Designing an antibody Fv against a HicA family toxin

The surface covered by this binder had two neighbouring parts. One was a stretch of helix, loop and helix near the target's C-terminus, rich in glutamate and lysine. The other was a short loop displaying a phenylalanine beside an arginine. The target was a type II toxin-antitoxin system HicA family toxin from Thermaceae.

Target sequence: MGRKRKLLEKLRRLPPEMSYEEVELLLTSFGFEHVRSKGSHHQFRHFRGTKLTVPKHGGQMVKRTYLRQVLEALEKVTGKAVEELLEEA

Starting Fv: VH: QVQLVQSGAEVKKPGASVKVSCKASGYTFTHYFINWVRQAPGQGLEWMGWILPRSGKTDYAQKVQGRVTMTADTSTSTAYMDLRSLRSDDTAVYYCARYVRLGEGLAFGVWGQGTTVTVSS VL: DIVMTQTPLSLSVTPGQPASISCKSSQSLVNSNGNSMLYWYLQKPGQPPQLLIYEASNRASGVPDRFSGSGSGTDFTLKISRVEAEDVGIYYCMQDYGDSSTFGQGTKVEIK

In silico complex, binder last:
């Protein structure tokens, strides 16, 4: 409990940005693997075929546009909306 | 109890469209993906795509991409699959199904009763 | 797409005898935790499919212990230790590893 739930609640609100560390923790806690980095672009893959590229902005941050893609990826790999994921966390 | 109840059988001519409905009950409709799977006579199961009703986000199997539209009406808790430009090989039983999560993966754990669509000239 | 190949496509069994169905995938279904994302369904006559086995070897709730799944990676087997009349139907394997779920062709099991 705690960190994962708090980060998921933060993601659900789609803030202007989240730290890359926060995004990476969420992705890996839901079964994504970091595959490679190409400059500021960090590539993740999930066994259900979902691939996701997470660009760092300003060296540390992930912008809202990419946070929406992260949220949708988490929903796809779990088969349910973020609201149900929060109830489980 | 979680239920998916589908619309009745349809007979169509080649080139027409069909819209199959899937009414959900017993759970929060907007929070779970609805998948569509079809089965041609004497053939196996073929996944067609999914929709997440909360967002309207969809993903379609390549074979039906461009001919299918999946939608959801949250006010009636009903998902729809609209297949256009029908061909005789679209003759099938069409199922809606909801994921259940077991272990790390997803299975189709709840199924509608099926809707027979016959396409004949 | 990941191709799922079942053998045999049809099986005629004397009641009380064992049955075995093979499923092969065109690529490994093993995820990063070592689990194979392979599922077995039974479609009884006139019914939608029902889940029997998840992640290659785990029985779903309410499934009799005469059903067992085995295998890993690309080669999987469903066994029925003693076939009963209620086991008649079409058995499908399905993968949940790629972008789209895919099913094997099905194995029709009937009583002779």

Every complex described here was modelled, and every outcome is a prediction drawn from those models, with nothing measured. Binder residues carry H: for the heavy chain or L: for the light chain, and residues without a prefix belong to the target. Numbering runs sequentially along each chain and follows no antibody scheme.

At the start, the heavy chain covered the helical stretch. H:H31 and H:Y32 hydrogen-bonded to E84, H:F33 and H:W50 lay against K76, and H:R54 and H:K57 paired with glutamates. The other loop was shared between CDR-H3 and the light chain, which surrounded F47 and R48. This design was the first running best, and each variant was built on the running best of the moment.

1. With H:R54K, H:Y99V and H:E104K in place, the target was predicted to be engaged far worse than by the running best. In CDR-H2, H:R54 had formed salt bridges to both E75 and E83, while in CDR-H3, H:Y99 had grazed R48 and G79 and H:E104 had rested on F47. The variant could not be placed reliably on the target. Lysine keeps arginine's charge but may span two carboxylates less well, although either of the other changes could have been responsible.

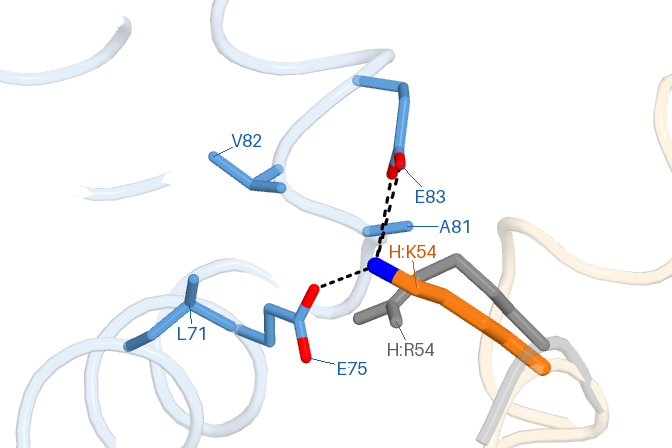
H:R54K is shown near E75, A81 and E83, with the old side chain gray, the new one orange and target residues blue. These views use one predicted model apiece and draw its polar contacts as dashes; the discussion ignores those that don't recur across predictions.

2. The H:T28S, H:E104L and L:Y97L changes seemed to hurt predicted binding. H:S28 lost a marginal contact with E84, and H:L104 lay against F47 as the glutamate had. In CDR-L3, L:Y97 had contacted F47 and made a backbone hydrogen bond to G49. The leucine sat against R48 instead, and neighbouring L:G98 bonded to the R48 backbone. Losing an aromatic partner for F47 may have outweighed these new contacts.

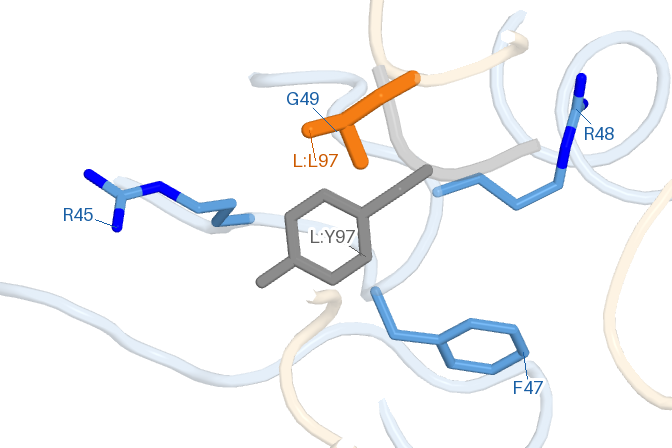
L:Y97L is shown beside F47, R48 and G49.

3. Binding after H:Y32T, H:E104D and L:S32I was predicted to be far weaker. In CDR-H1, H:Y32 had lain against K80 and E84 and hydrogen-bonded to the latter, whereas L:S32 had only brushed E33. No dependable complex emerged. Threonine and aspartate are both shorter than the residues they replaced, so they may have fallen short of E84 and F47, respectively.

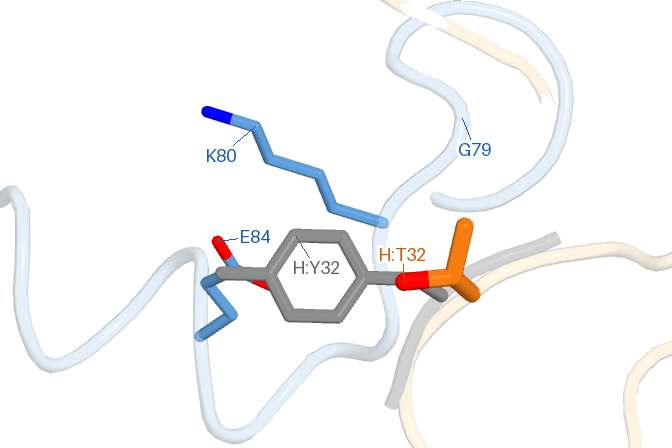
H:Y32T is shown with G79, K80 and E84.

4. The H:E104M, H:L106Y and L:M37L variant was a far weaker predicted binder than the running best. H:L106 had fitted against R48, T78 and G79, where the two parts of the site meet, and the other two residues had flanked F47. The new contacts could not be established, but a tyrosine ring may have been too bulky for that junction.

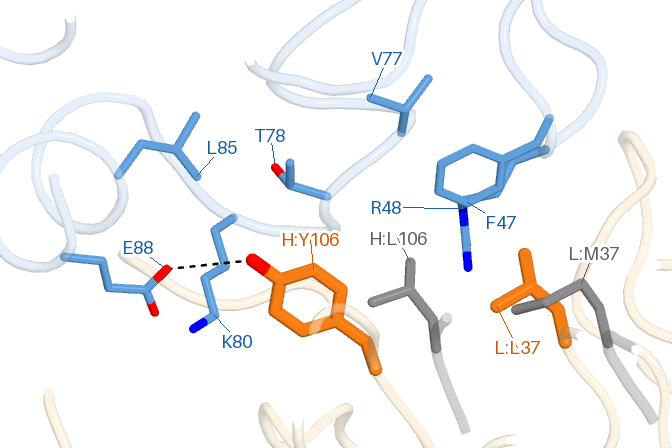
H:L106Y and L:M37L are shown around F47, R48 and T78.

5. Let's talk about H:F33G, H:L52K and L:N31I. Together they badly hurt predicted binding. H:F33 had covered E75, K76, G79 and K80, H:L52 had touched E75 and A81, and L:N31 had met F47. The model gave no trustworthy arrangement afterwards. Glycine removes the whole aromatic surface and loosens the backbone, a plausible cost, though its share cannot be separated from the others.

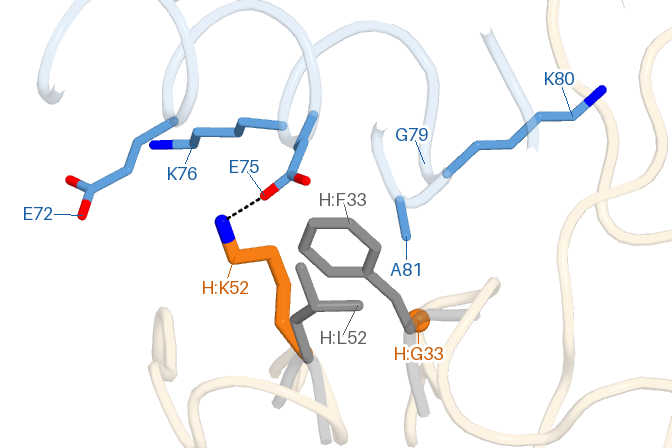
H:F33G and H:L52K are shown with E75, K76, G79 and A81.

6. With H:Y32G, H:Y99F and L:Y97W in place, modelled engagement was far worse than for the running best, and the binder's position was uncertain. Glycine at H:32 left no side chain to meet K80 or E84. H:Y99F removed a hydroxyl near R48 and G79, and L:Y97W enlarged the ring next to F47. Lost packing at one end of the site and crowding at the other are both possible explanations.

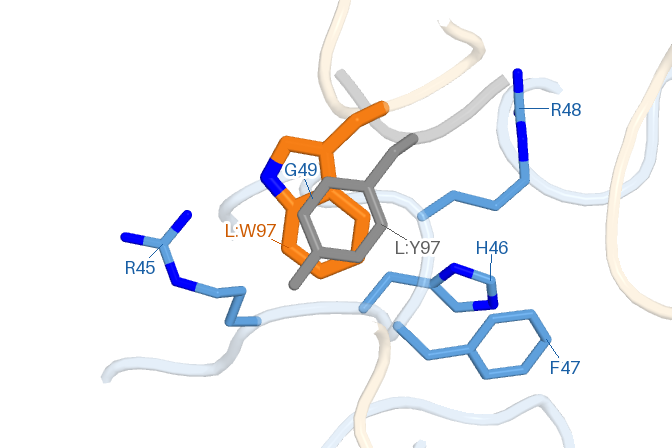
L:Y97W is shown alongside F47, R48 and G49.

7. The H:W50D, H:R101S and L:G98Q changes seemed to help predicted binding. H:W50 had simply leaned on K76, whereas H:D50 formed a salt bridge with it, and H:D59 added another. H:R101 had scarcely reached T78, but H:S101 hydrogen-bonded to K80. L:Q98 stayed marginal, like the glycine before it. Backbone hydrogen bonds appeared from H:F33 to G79 and from L:D99 to R48, while the H:K57 salt bridge to E72 was lost, along with the contacts of H:F33 with K80 and H:E104 with F47. Adding an acid and removing a base probably suited this pair of target lysines, though no change was tested alone. All three were carried forward in the new running best.

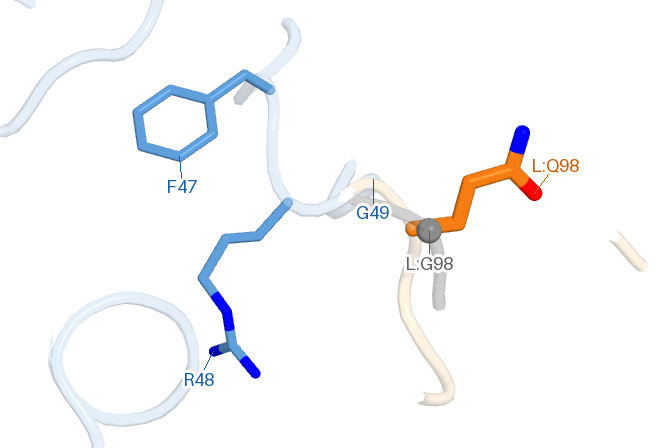
L:G98Q is shown next to F47, R48 and G49.

8. Binding after H:L52I, L:Y97L and L:D99R was computed to be far weaker. L:D99 had hydrogen-bonded to the backbones of R48 and T50 while lying against G49. Without a reliable new complex, one can only infer that arginine was unwelcome so close to R48. The other changes also reshaped the side chains facing E75, A81 and F47.

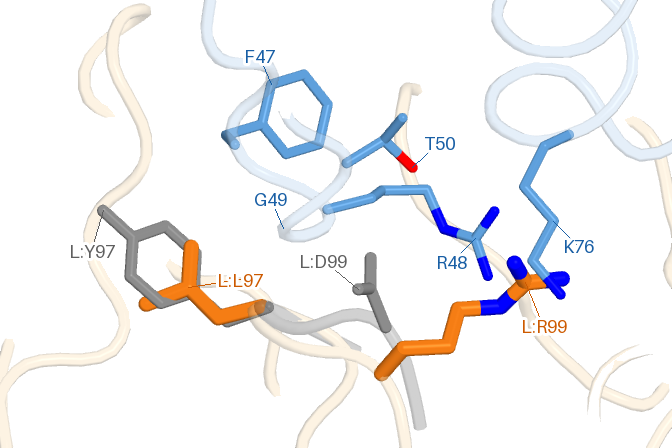
L:D99R and L:Y97L are laid onto the earlier design's pose near F47, R48, G49 and T50.

9. The H:Y99F, H:L106R and L:Y97F variant was expected to be a far weaker binder than the running best. H:Y99 had by now acquired a hydrogen bond to R48, which phenylalanine lost. H:R106, replacing the leucine against R48 and T78, bonded to the K76 backbone but brought its positive charge close to R48. L:F97 kept the F47 contact and gained a backbone bond to R48. Elsewhere, H:K57 regained its salt bridge to E72, but H:L52 left E75 and A81, and H:R54 left A81. Repulsion and lost packing probably outweighed the gains.

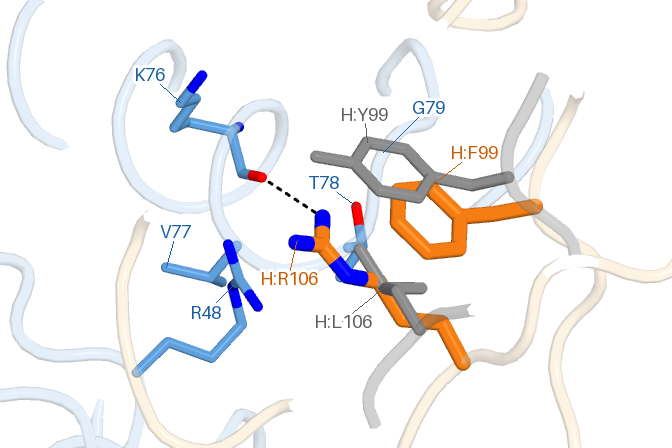
H:L106R and H:Y99F are shown with R48, K76, T78 and G79.

10. Let's talk about H:L106E, L:D96E and L:Q98Y. They greatly weakened predicted binding and left no credible placement. The changes put a charge where leucine had met R48 and T78, lengthened the aspartate paired with R48, and added a ring at a peripheral position. An extra acid near an arginine looks attractive, but H:106 may need nonpolar packing more than a complementary charge.

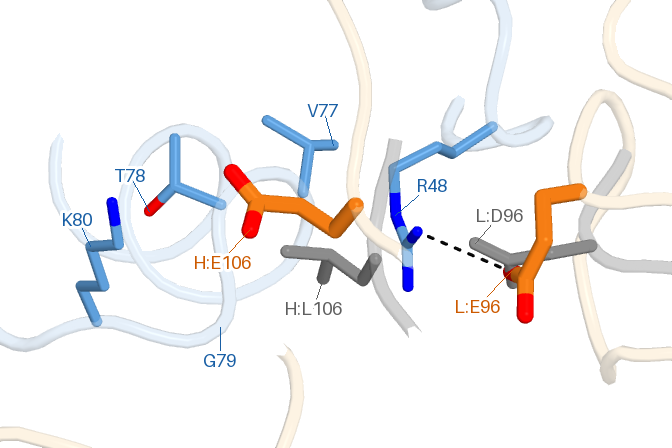
H:L106E and L:D96E are shown near R48, T78 and G79.

11. With H:Y32H, H:S101Y and L:Q98G in place, the target was predicted to be engaged better than by the running best. H:Y101 traded the serine's hydrogen bond to K80 for one to the G79 backbone, and it lay against both G79 and K80. A ring plausibly suits this spot, since glycine leaves the backbone exposed and lysine offers a long aliphatic stem. H:H32 still touched E84 but gave up the tyrosine's hydrogen bond and its K80 contact. L:G98 restored the starting residue and remained marginal. L:Y97 recovered its backbone bond to G49, while H:F33 lost its own to G79. The gain belonged to the three changes jointly, and this variant became the running best.

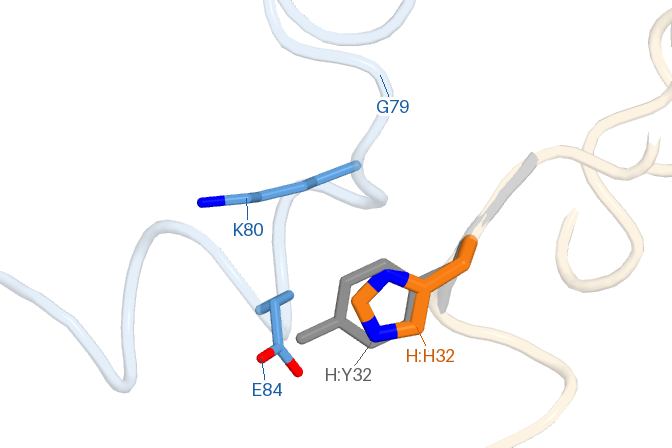
H:Y32H is shown with G79, K80 and E84.

12. The H:Y99W, H:E104L and L:N33Q changes seemed to hurt severely in the prediction. H:Y99 had sat against G79, but tryptophan only skimmed G79 and R48. H:L104 kept little of the glutamate's contact with F47, and L:33 made no steady contact before or after. H:Y101 lost its hydrogen bond to G79 as H:F33 regained one, suggesting that the larger ring may have disturbed CDR-H3.

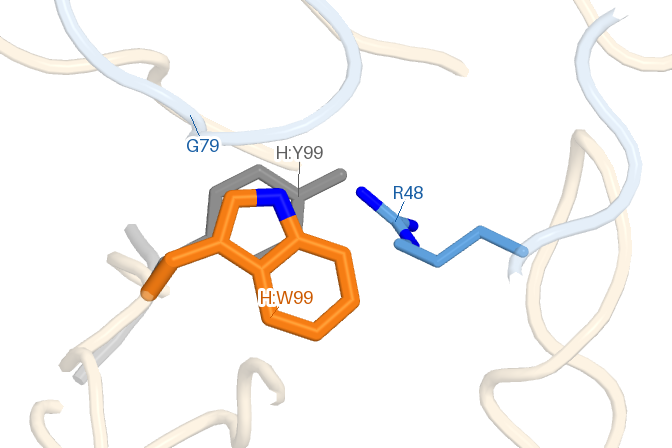
H:Y99W is shown beside R48 and G79.

13. Binding after H:H31Q, H:L52R and H:E104F was predicted to be far weaker, with no well-defined complex. H:H31 had nestled against A81, E83 and E84, bonding to the A81 backbone and to E84. Glutamine can form hydrogen bonds but may not reproduce the ring's packing. The larger side chains at H:52, beside E75 and A81, and at H:104, beside F47, could also have interfered.

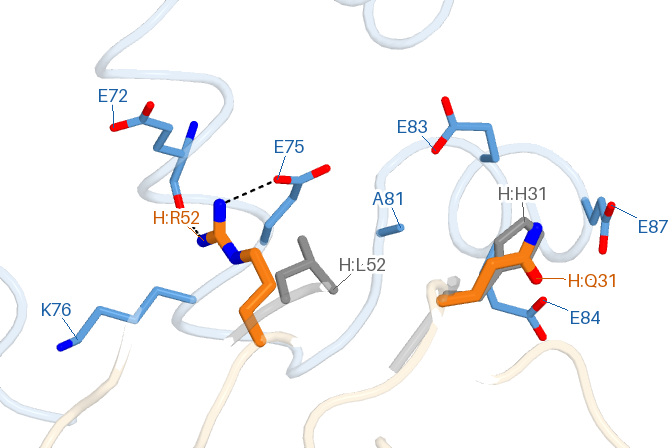
H:H31Q and H:L52R are shown with E75, A81, E83 and E84.

14. The H:D50V, H:R54E and H:E104F variant was modelled as a far weaker binder than the running best. Valine removed the charge that had paired with K76, and glutamate put an acid where H:R54 had bridged E75 and E83. H:E104F again altered a neighbour of F47. The resulting geometry was unreliable, but broken charge pairing is a likely explanation.

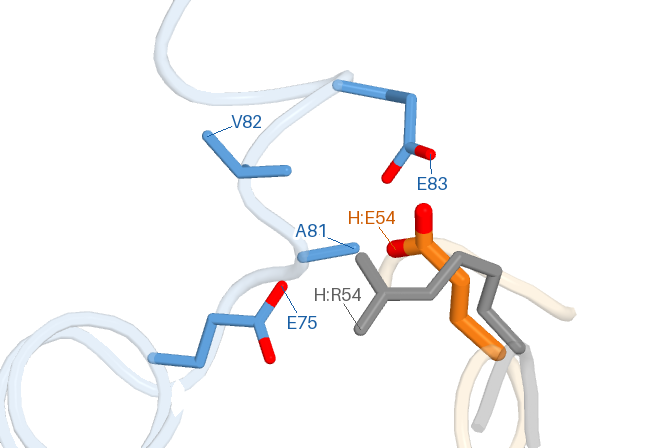
H:R54E is laid onto the earlier design's pose near E75 and E83.

15. Let's talk about H:H32R, H:L52V and H:K57N. They sharply reduced predicted binding, and the binder found no convincing seat. H:H32 had touched E84, H:L52 had touched E75 and A81, and H:K57 had rested on E72. Valine and asparagine may have been too short to keep their contacts, and a positive charge offered to E84 did not rescue the combination.

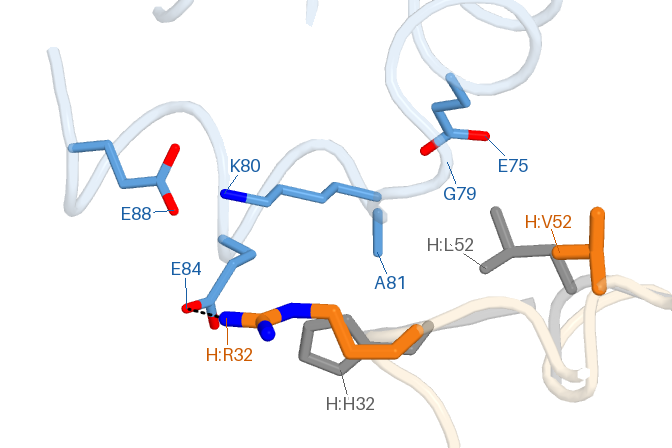
H:H32R and H:L52V are shown with E75, A81 and E84.

16. With H:L52I, L:N31H and L:Y97F in place, computed engagement was far worse than for the running best. H:L52 had met E75 and A81, L:N31 had met F47, and L:Y97 had bonded to G49 through its backbone. These were fairly conservative changes, yet no secure placement remained. The earlier contacts do not explain so large a loss.

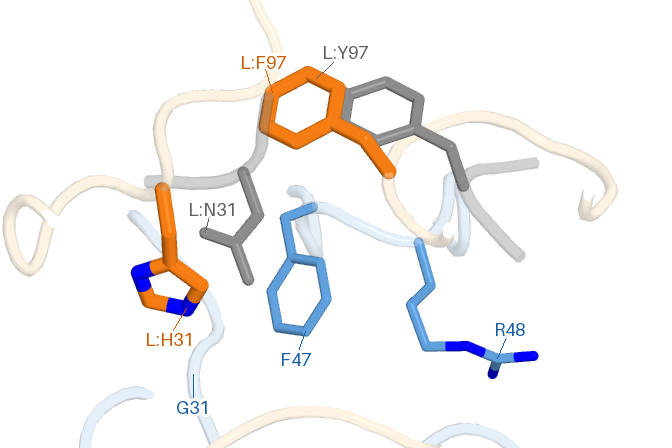
L:Y97F and L:N31H are shown near F47 and R48.

17. The H:L52R, H:Y99W and L:D99S changes seemed to do great harm to predicted binding, leaving the complex unresolved. Arginine might have paired with E75, but it may have been too long for the leucine's place beside A81. Tryptophan again added bulk near G79. L:D99 had bonded to R48 through its backbone, which serine could in principle also do.

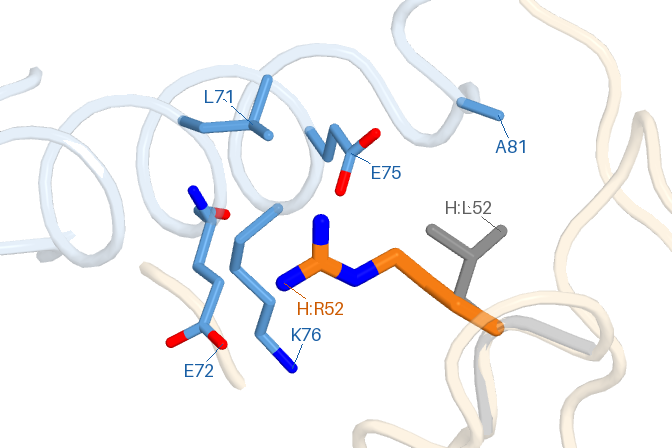
H:L52R is laid onto the earlier design's pose near E72, E75 and A81.

18. Binding after H:Y101W, H:L106D and L:M37K was expected to be far weaker. Tryptophan replaced the tyrosine that had fitted G79 and K80. Charged groups replaced both the leucine against R48, T78 and G79 and the methionine against F47. The new contacts were too uncertain to read, but burying two charges at formerly nonpolar contacts would probably be costly.

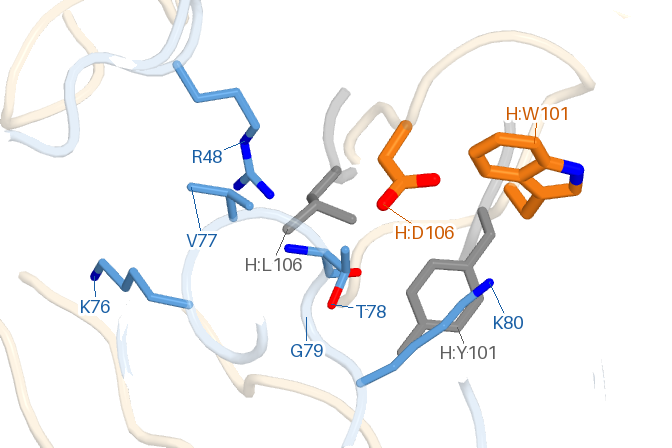
H:L106D and H:Y101W are shown with R48, T78, G79 and K80.

The best design overall was variant 11, predicted to bind far better than the start and modelled with a confident interface. It carried H:W50D from variant 7, together with H:Y32H and a net H:R101Y. Its light chain had returned to the starting sequence.

Final Fv: VH: QVQLVQSGAEVKKPGASVKVSCKASGYTFTHHFINWVRQAPGQGLEWMGDILPRSGKTDYAQKVQGRVTMTADTSTSTAYMDLRSLRSDDTAVYYCARYVYLGEGLAFGVWGQGTTVTVSS VL: DIVMTQTPLSLSVTPGQPASISCKSSQSLVNSNGNSMLYWYLQKPGQPPQLLIYEASNRASGVPDRFSGSGSGTDFTLKISRVEAEDVGIYYCMQDYGDSSTFGQGTKVEIK

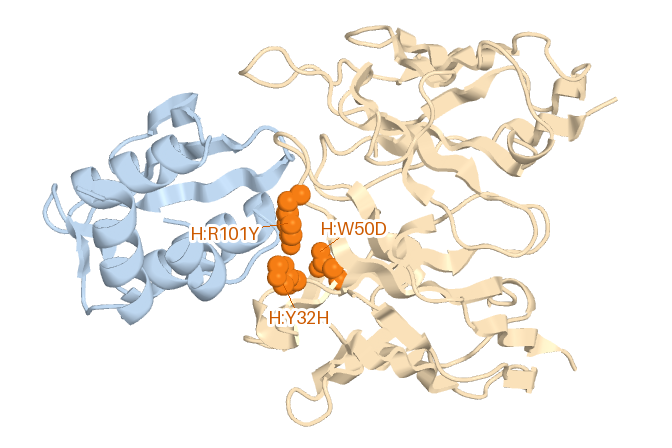
The whole final complex is shown with the target pale blue, the binder pale orange and the side chains that differ from the start as orange spheres.

Along the target's helices, the predictions favored matched charges: acids at H:50 and H:59 for K76, and arginine at H:54 for E75 and E83. Around the G79 to A81 loop and the helix ends beside it, they favored rings, with histidines at H:31 and H:32, phenylalanine at H:33, and tyrosines at H:99 and H:101. Leucine was preferred at H:52, against E75 and A81, and at H:106, between R48 and T78. At the other loop, the favored design surrounded F47 with L:N31, L:M37 and H:E104, paired R48 with L:D96, and held the target's backbone through L:Y97 and L:D99.

Because changes always came in threes, the preference at any single position remains an inference. With that limit, the predictions argued against charge or extra bulk at H:106, an acid at H:54, positive charge near R48, and removal of the CDR-H1 rings. They also favored leaving H:L52, H:Y99, H:E104 and L:Y97 alone, since every variant that replaced one of them, even conservatively, was predicted to bind less well.